Scientist: The target is a bacterial methyltransferase type 11 domain-containing protein: MTTPNQHWNKIFSSKTDPDLGWYEGDASQTLKFLDLIPLGEAVTIFLPGAGTSVLVDELLARGHKLILNDISDEALNKLKSRIGMNDRIIWLHHDISKPLSDDLPQADIWIDRAVLHFLLEETAIQGYFANLHSAIHKGGYALLAEFSTSGAPKCAGLELHLYSVEEMAERMGVEFKLVTHENFTFINPFGDPRPYIYALFRKYDG

The starting nanobody, numbered sequentially along the chain, is: DVQLQESGGGLVQAGGSLRLSCAASGSLLSFLYVGWWRQAPGKEREFVARILAGGKITLADSVKGRFTISIDSAENTLALQMNRLKPEDTAVYYCFAQGAKQYWGQGTQVTVSS

Predicted structure:
């Protein structure tokens, strides 16, 4: 049985980024939601499962501090090669379903695109949300972008947990308020339509 | 389906103490978090305290230093120890558990007389 790290390492080591089925040539859909957040200055942004995402480049250009997580050390190495040394980045090779170190700084924004939906077991999903809850400041934001309930049941050879905005909100819990959401059909590099649900949440003092 | 049942509410004089307990039909340790919320007459339900799955505790500012939250894993009960109670603590107290869904108890009345 292949571990999650081994699975993703094989993919990232064997394909160029434009050949990945989730690859976005630009991050405009995500940035649209980021632009709804009232930010006066640079903030700390947590990217679980960052992969080799081009969103990272735009966030750094805007001056943000980043916590870049992936379970694949190959993905992180490719991203390091592209970005170079940057003192505003914390690199985190970690299974996001497992407890984070207490030493990590909290973040103002959590941005997940196509990571949560790979978690099938309730204990793993619970671990993800425990990390999200502990990682975000009061008044911070979380953007979740996952395959919607009308989406494909598999991606990258793996089964998926498909989401509705209602399930996302229920799992986020009473400490978060849904700000906005959008169904968005991503056309992957192979021309296949992939329905997503994007949902932006704000953390309160419950 | 998970069911939550609170106990330990009652009438107490200001400065006194009460211990609330919540029994669950399923393991409390299986939830993302468990905790307590309260609702005073004519007010919205407000957060009191919670414990995350990893043990991290969060308390509302209004109760820090006075209230303590804990899980007794052997008895599978969630407790709220309330000390130095004030009339402002008068409310119905609800046990709460967050999993894939949200589960609420029926509530227990706490009344603090001056």
């Amino acid at each position: 049985m292949t571990t999650p790290n081994q699975h993703w390492n094989k993919i990232f080591s064997s394909k160029t980024d434009p050949d990945l089925g989730w690859y976005e040539g630009d991050a405009s859909q995500t940035l649209k939601f980021l632009d709804l957040i009232p930010l006066g200055e640079a903030v700390t942004i947590f990217l679980p499962g960052a992969g080799t995402s081009v969103l990272v480049d735009e966030l750094l250009a805007r001056g943000h501090k980043l916590i870049l997580n992936d379970i694949s050390d190959e993905a992180l190495n490719k991203l390091k090669s592209r970005i170079g040394m940057n003192d505003r980045i914390i690199w985190l090779h970690h299974d996001i379903s497992k407890p984070l170190s207490d030493d990590l700084p909290q973040a103002d924004i959590w941005i997940d695109r196509a990571v949560l939906h790979f978690l099938l077991e309730e204990t793993a999903i619970q671990g993800y949300f425990a990390n999200l809850h502990s990682a975000i400041h009061k008044g911070g934001y979380a953007l979740l972008a996952e395959f919607s309930t009308s989406g494909a049941p598999k991606c990258a050879g793996l089964e998926l947990h498909l989401y509705s905005v209602e399930e996302m909100a229920e799992r986020m819990g009473v400490e978060f308020k849904l700000v906005t959401h959008e169904n968005f059909t991503f056309i992957n590099p192979f021309g296949d339509p992939r329905p997503y649900i994007y949902a932006l949440f704000r953390k309160y003092d419950g | 389906d998970v069911q939550l049942q609170e106990s330990g509410g009652g009438l107490v004089q200001a400065g006194g103490s009460l211990r609330l307990s919540c029994a669950a039909s399923g393991s409390l340790l299986s939830f993302l978090y468990v905790g307590w919320w309260r609702q005073a007459p004519g007010k919205e339900r407000e957060f009191v305290a919670r414990i995350l799955a990893g043990g991290k505790i969060t308390l509302a500012d209004s109760v820090k230093g006075r209230f303590t939250i804990s899980i007794d894993s052997a008895e599978n009960t969630l407790a709220l120890q309330m000390n130095r109670l004030k009339p402002e603590d008068t409310a119905v107290y609800y046990c709460f558990a967050q999993g894939a869904k949200q589960y609420w108890g029926q509530g227990t009345q706490v009344t603090v007389s001056s």

Colleague: All the structures and binding outcomes here are computed predictions rather than measurements.

Scientist: What is the expected effect of Q98H, in the binder's CDR3?

Colleague: It is expected to diminish binding. Q98 hydrogen bonds to the backbone of the target's E170, while the histidine candidate has no reliable pose. A rigid ring may fit poorly here. The starting design remains the baseline.

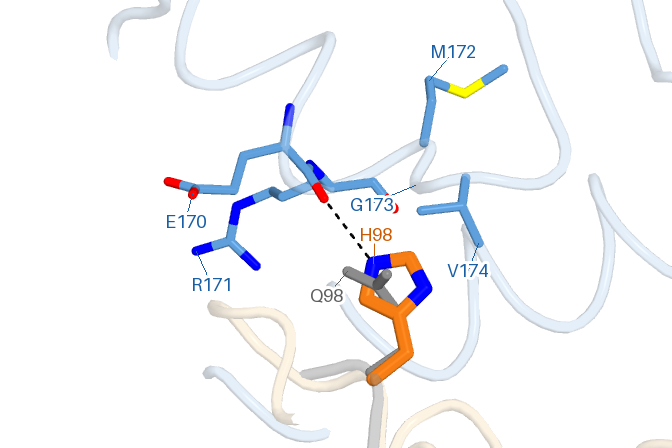
Q98H beside target residues E170 to V174, with the old side chain gray, the new one orange and the target's residues blue. These views use one predicted model apiece and draw its polar contacts as dashes; the text counts only contacts that most of the models share.

Scientist: After F96Y and K101R, both in CDR3, does the binder hold the target more or less avidly?

Colleague: More avidly, the prediction suggests. Position 96 still rests against the target's V174 and position 101 against its E170, while the backbone of binder Q102 gains a hydrogen bond to E170. Tyrosine keeps the aromatic ring and arginine the positive charge, but neither change can be credited alone. Both enter the baseline.

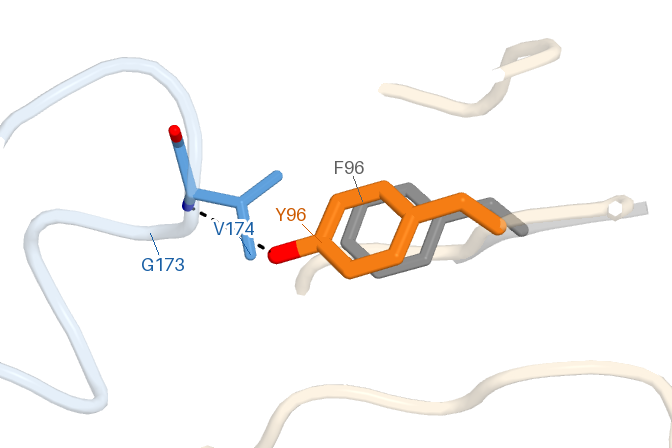
F96Y with target residues G173 and V174.

Scientist: Is the A100T variant, also in CDR3, a stronger binder?

Colleague: No, it is predicted to be weaker. A100 only grazes the target's E122, E170 and R171, and threonine adds a hydrogen bond to E122. The contacts don't explain the loss, but they show that an extra hydrogen bond need not help. Alanine stays.

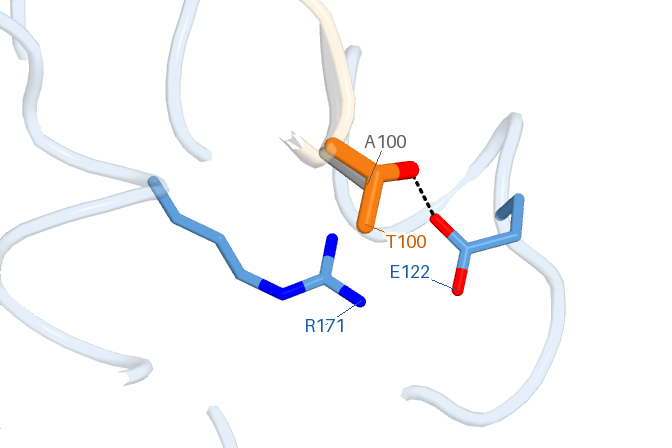
A100T with target residues E122 and R171.

Scientist: Tell me whether Q98A affects how the binder binds.

Colleague: It seems to: predicted binding improves. Alanine gives up glutamine's bond to the target's E170 backbone and merely brushes its Q126, and binder Q102 also loses a bond to that backbone. In exchange, binder Y33 hydrogen bonds to target E175, the backbone of binder F47 bonds to target Y204, and binder L52 settles against target H133. Binder K64 also no longer sits near the like charge of target K138.

Given the histidine result, I infer that a small residue at 98 lets the whole binder seat better. Q98A joins the baseline.

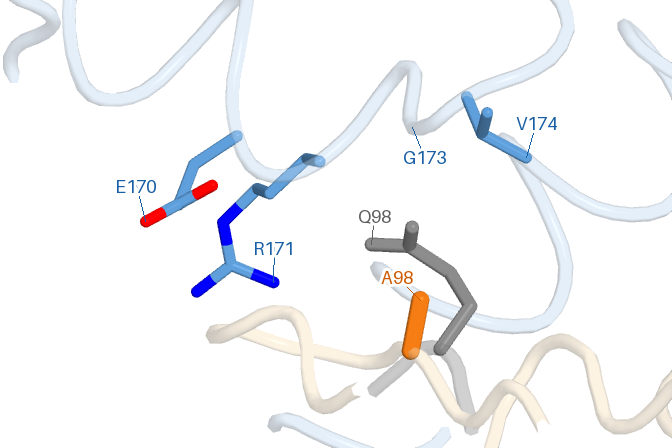
Q98A with target residues E170, R171, G173 and V174.

Scientist: How would you describe the impact of Q102K, in CDR3?

Colleague: Strongly negative, by the prediction. Q102 lies against the target's E170 and G173 and hydrogen bonds to the backbone of V174. With lysine, no dependable pose emerges. A neutral amide can both donate and accept hydrogen bonds, so it may suit this exposed backbone better than a long, charged side chain. We keep glutamine.

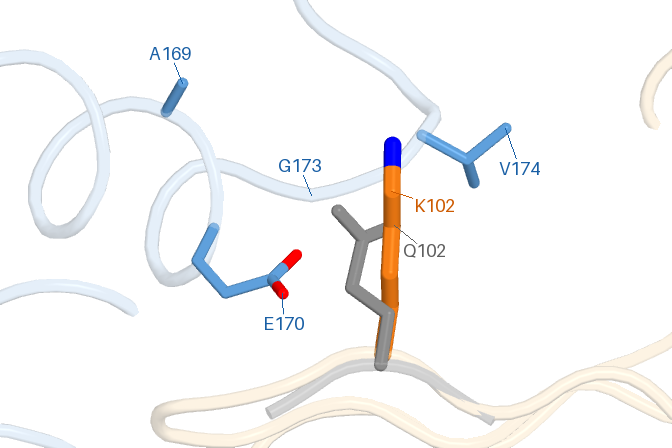
Q102K laid onto the baseline pose, with target residues A169, E170, G173 and V174.

Scientist: Is L52Y in CDR2, together with Y96W, likely to hurt the interaction?

Colleague: Yes, the pair is predicted to hurt it badly. L52 sits against the target's helical H133 and S134, and in this baseline Y96 both touches target V174 and hydrogen bonds to its backbone. The candidate has no trustworthy pose. Both replacements are bulkier and tryptophan lacks the hydroxyl, so either could be responsible. Neither is kept.

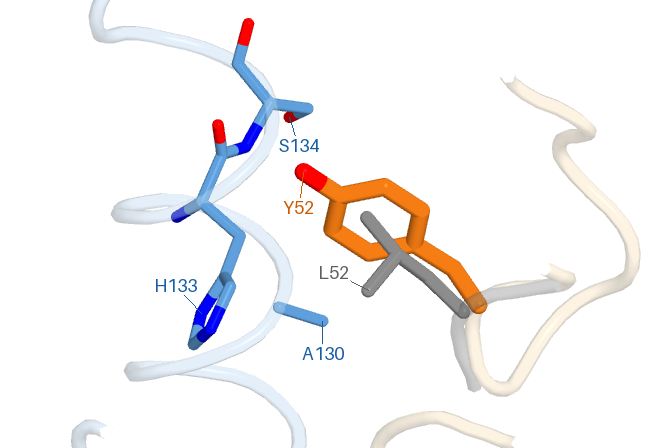
L52Y laid onto the baseline pose, with target residues A130, H133 and S134.

Scientist: What should we expect from F31Y, in CDR1?

Colleague: It is expected to diminish binding sharply. F31 makes only glancing contact with the target's Q126, yet adding a hydroxyl leaves the binding pose uncertain. So little contact doesn't account for that, though phenylalanine might help shape CDR1. The baseline stands.

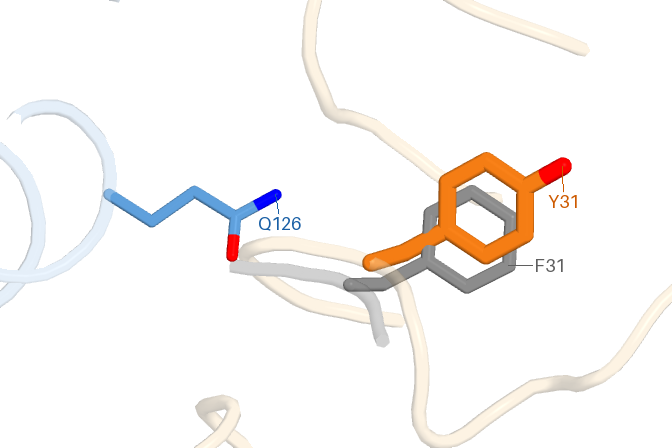
F31Y with target residue Q126.

Scientist: With L32W in CDR1, plus Y96K, is binding more or less avid?

Colleague: Far less avid, as modelled. L32 nestles against Q126, F129 and A130 on a target helix, and its backbone hydrogen bonds to Q126. The candidate finds no convincing pose. Tryptophan may overfill leucine's spot, while lysine replaces the ring at 96 with a charge beside the target's hydrophobic V174. The effects can't be separated, and both changes are dropped.

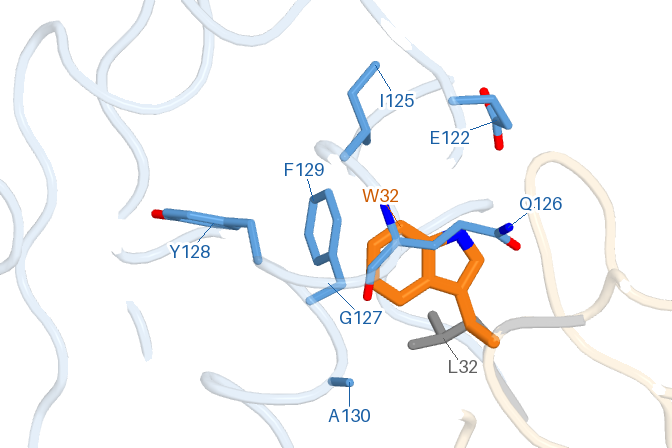
L32W laid onto the baseline pose, with target residues including Q126, F129 and A130.

Scientist: Does combining L32Q and Q102Y make a stronger binder?

Colleague: No, a much weaker one is predicted, with no reliable placement on the target. Glutamine at 32 would bring a polar group to the target's nonpolar F129 and A130. Tyrosine at 102 swaps the amide that bonds to the target's V174 backbone for a large ring. Either might be costly, and the baseline keeps L32 and Q102.

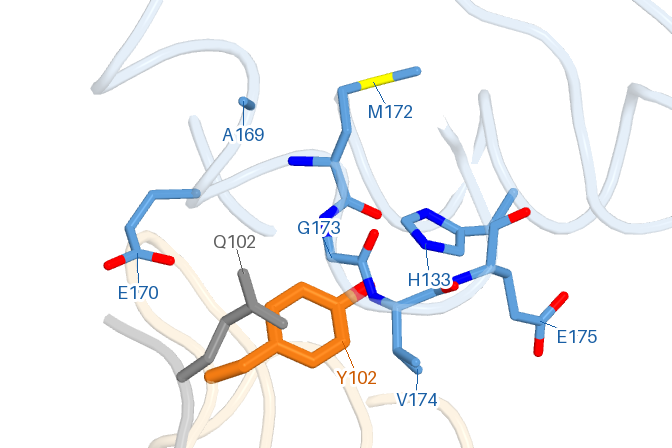
Q102Y laid onto the baseline pose, with target residues including E170, G173 and V174.

Scientist: Tell me whether F31L with L32K affects binding.

Colleague: It seems to: computed binding weakens greatly, and the pose is unresolved. Lysine would put a charge where leucine meets the target's F129 and A130, which is plausibly unfavorable. But position 31, despite its faint contact with target Q126, has already proved sensitive, so I can't blame lysine alone. Neither carries forward.

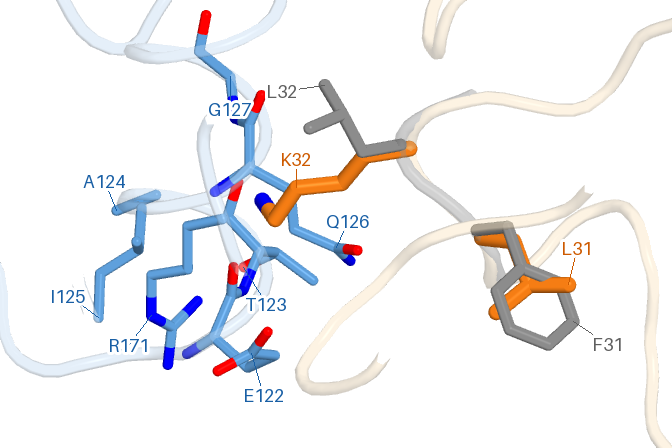
L32K and F31L laid onto the baseline pose, with target residues E122 to G127 and R171.

Scientist: What is the impact of L52M with R101D?

Colleague: Very negative, most likely, since the prediction settles on no clear pose. Methionine is a more flexible substitute for the leucine against the target's H133 and S134. R101 now only skims target E170, but aspartate would put a negative charge near that glutamate. Repulsion is possible, though this pair doesn't isolate it. The baseline is unchanged.

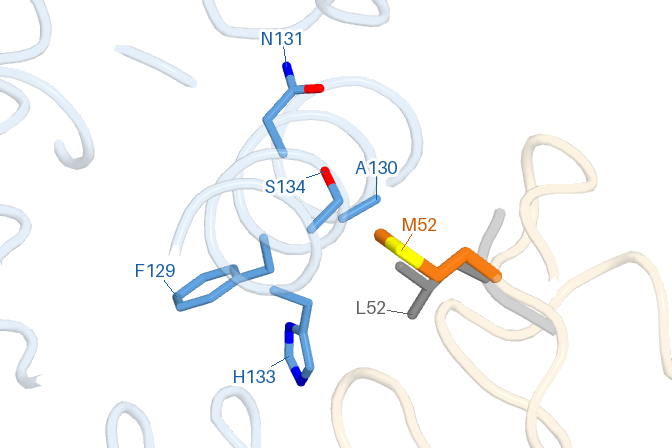
L52M laid onto the baseline pose, with target residues including A130, H133 and S134.

Scientist: Would F31D, together with R50P in CDR2, hurt the interaction?

Colleague: Yes, severely, according to the prediction, and no credible pose remains. R50 lies against the target's E175 and forms a salt bridge with it, despite the like charge of target K203 nearby. Proline cannot make that bridge and may distort the backbone. Aspartate also replaces the hydrophobic ring at 31 with a charge, so the cause is ambiguous. Both are set aside.

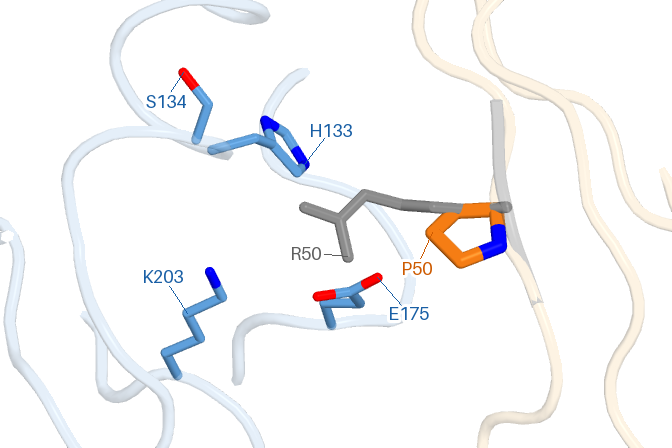
R50P laid onto the baseline pose, with target residues H133, S134, E175 and K203.

Scientist: What is the expected effect of A53F, in CDR2?

Colleague: It is expected to enhance binding greatly. Alanine hardly reaches the target's A130, whereas phenylalanine lies across T123, Q126 and G127 on the same helix. Glycine has no side chain, so G127 probably leaves room for a flat ring. That added surface appears to outweigh the packing lost between binder R50 and target E175, and between binder L52 and target S134. This becomes the baseline.

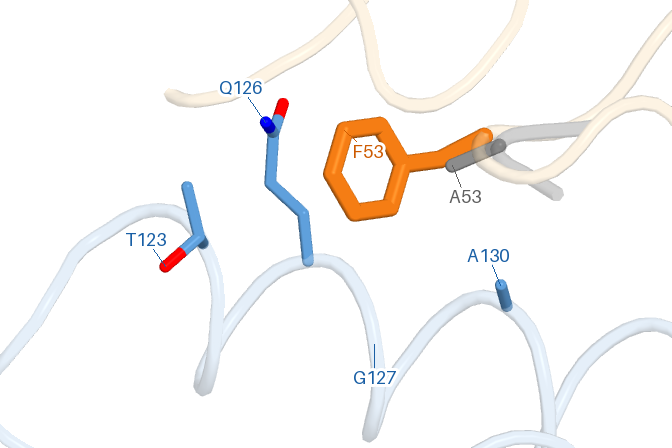
A53F with target residues T123, Q126, G127 and A130.

Scientist: After F31H, does the binder bind more or less avidly?

Colleague: Much less avidly, the model suggests. F31 still only grazes the target's Q126, and histidine yields no dependable pose. Again the contacts offer no explanation. As with tyrosine, a more polar ring fares poorly, which hints that phenylalanine supports the binder's own structure. F31 stays.

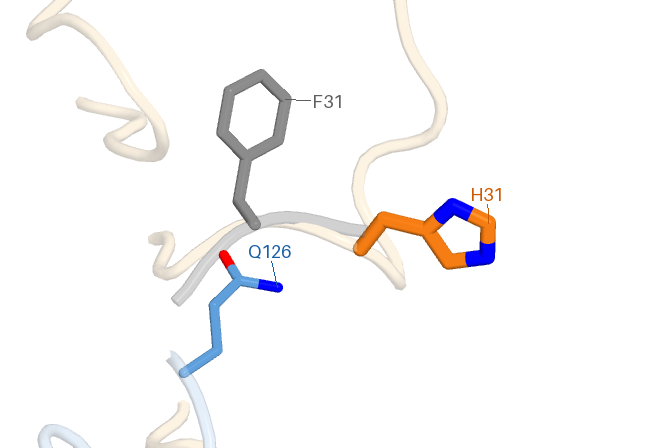
F31H laid onto the baseline pose, with target residue Q126.

Scientist: Is the candidate with Y96F and G99S, both in CDR3, a stronger binder?

Colleague: No, it is predicted to be far weaker, and its pose is uncertain. Phenylalanine lacks the hydroxyl for bonding to the target's V174 backbone. Serine adds a side chain where glycine lightly touches target Q126, E170 and R171, and may restrict the loop. The starting design accommodates F96, but that doesn't establish which change matters here. Neither is adopted.

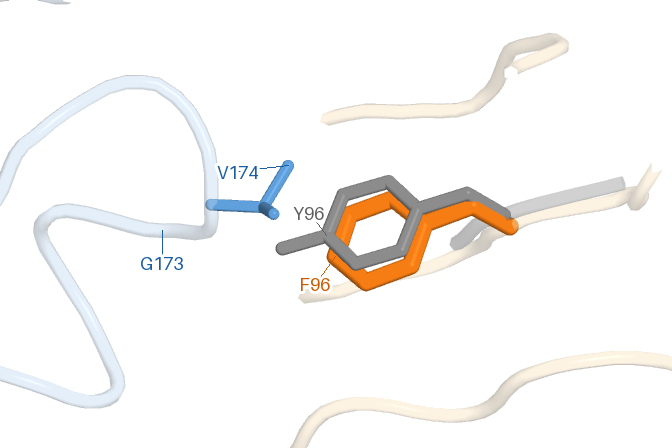
Y96F with target residues G173 and V174.

Scientist: Which design comes out best overall?

Colleague: The one carrying A53F, F96Y, Q98A and K101R. It has a confident modelled interface and is predicted to bind far better than the start. Its sequence is: DVQLQESGGGLVQAGGSLRLSCAASGSLLSFLYVGWWRQAPGKEREFVARILFGGKITLADSVKGRFTISIDSAENTLALQMNRLKPEDTAVYYCYAAGARQYWGQGTQVTVSS

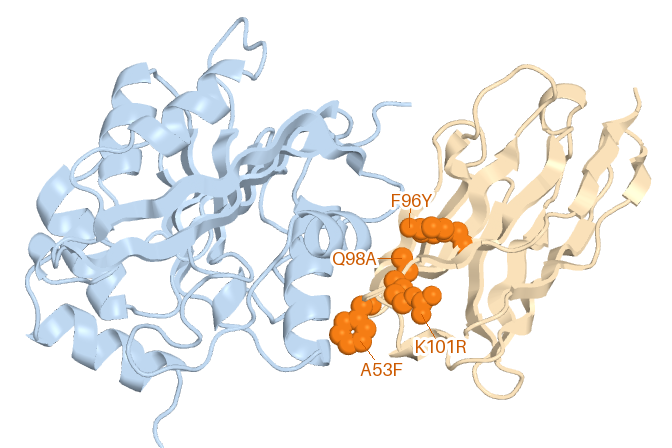
The final complex, with the target pale blue, the binder pale orange and side chains that differ from the start as orange spheres.

Scientist: So what does this target want from a binder?

Colleague: The predictions favor hydrophobic coverage of the target's helical surface from T123 to H133. That means leucine at binder position 32 against F129 and A130, leucine at 52 against A130 and H133, and phenylalanine at 53 over G127. The backbones of binder S30 and L32 add hydrogen bonds to target Q126.

Around the target's V174 and E175 loop, they favor aromatics paired with polar partners. Binder W37, Y96 and W104 surround V174, while Y96 and Q102 bond to its backbone. Binder Y33 hydrogen bonds to E175, and R50 forms a salt bridge with it. Further out, binder F47 meets target Y204, and binder K56 and D61 pair with target D102 and K138, though these positions go untested.

They also favor small residues at binder positions 98 to 100, and keeping F31 despite its slight contact. The single changes to avoid are histidine at 98, threonine at 100, lysine at 102 and more polar rings at 31. Replacing L32, R50, L52 or Y96 looks risky too, but that evidence comes only from paired changes.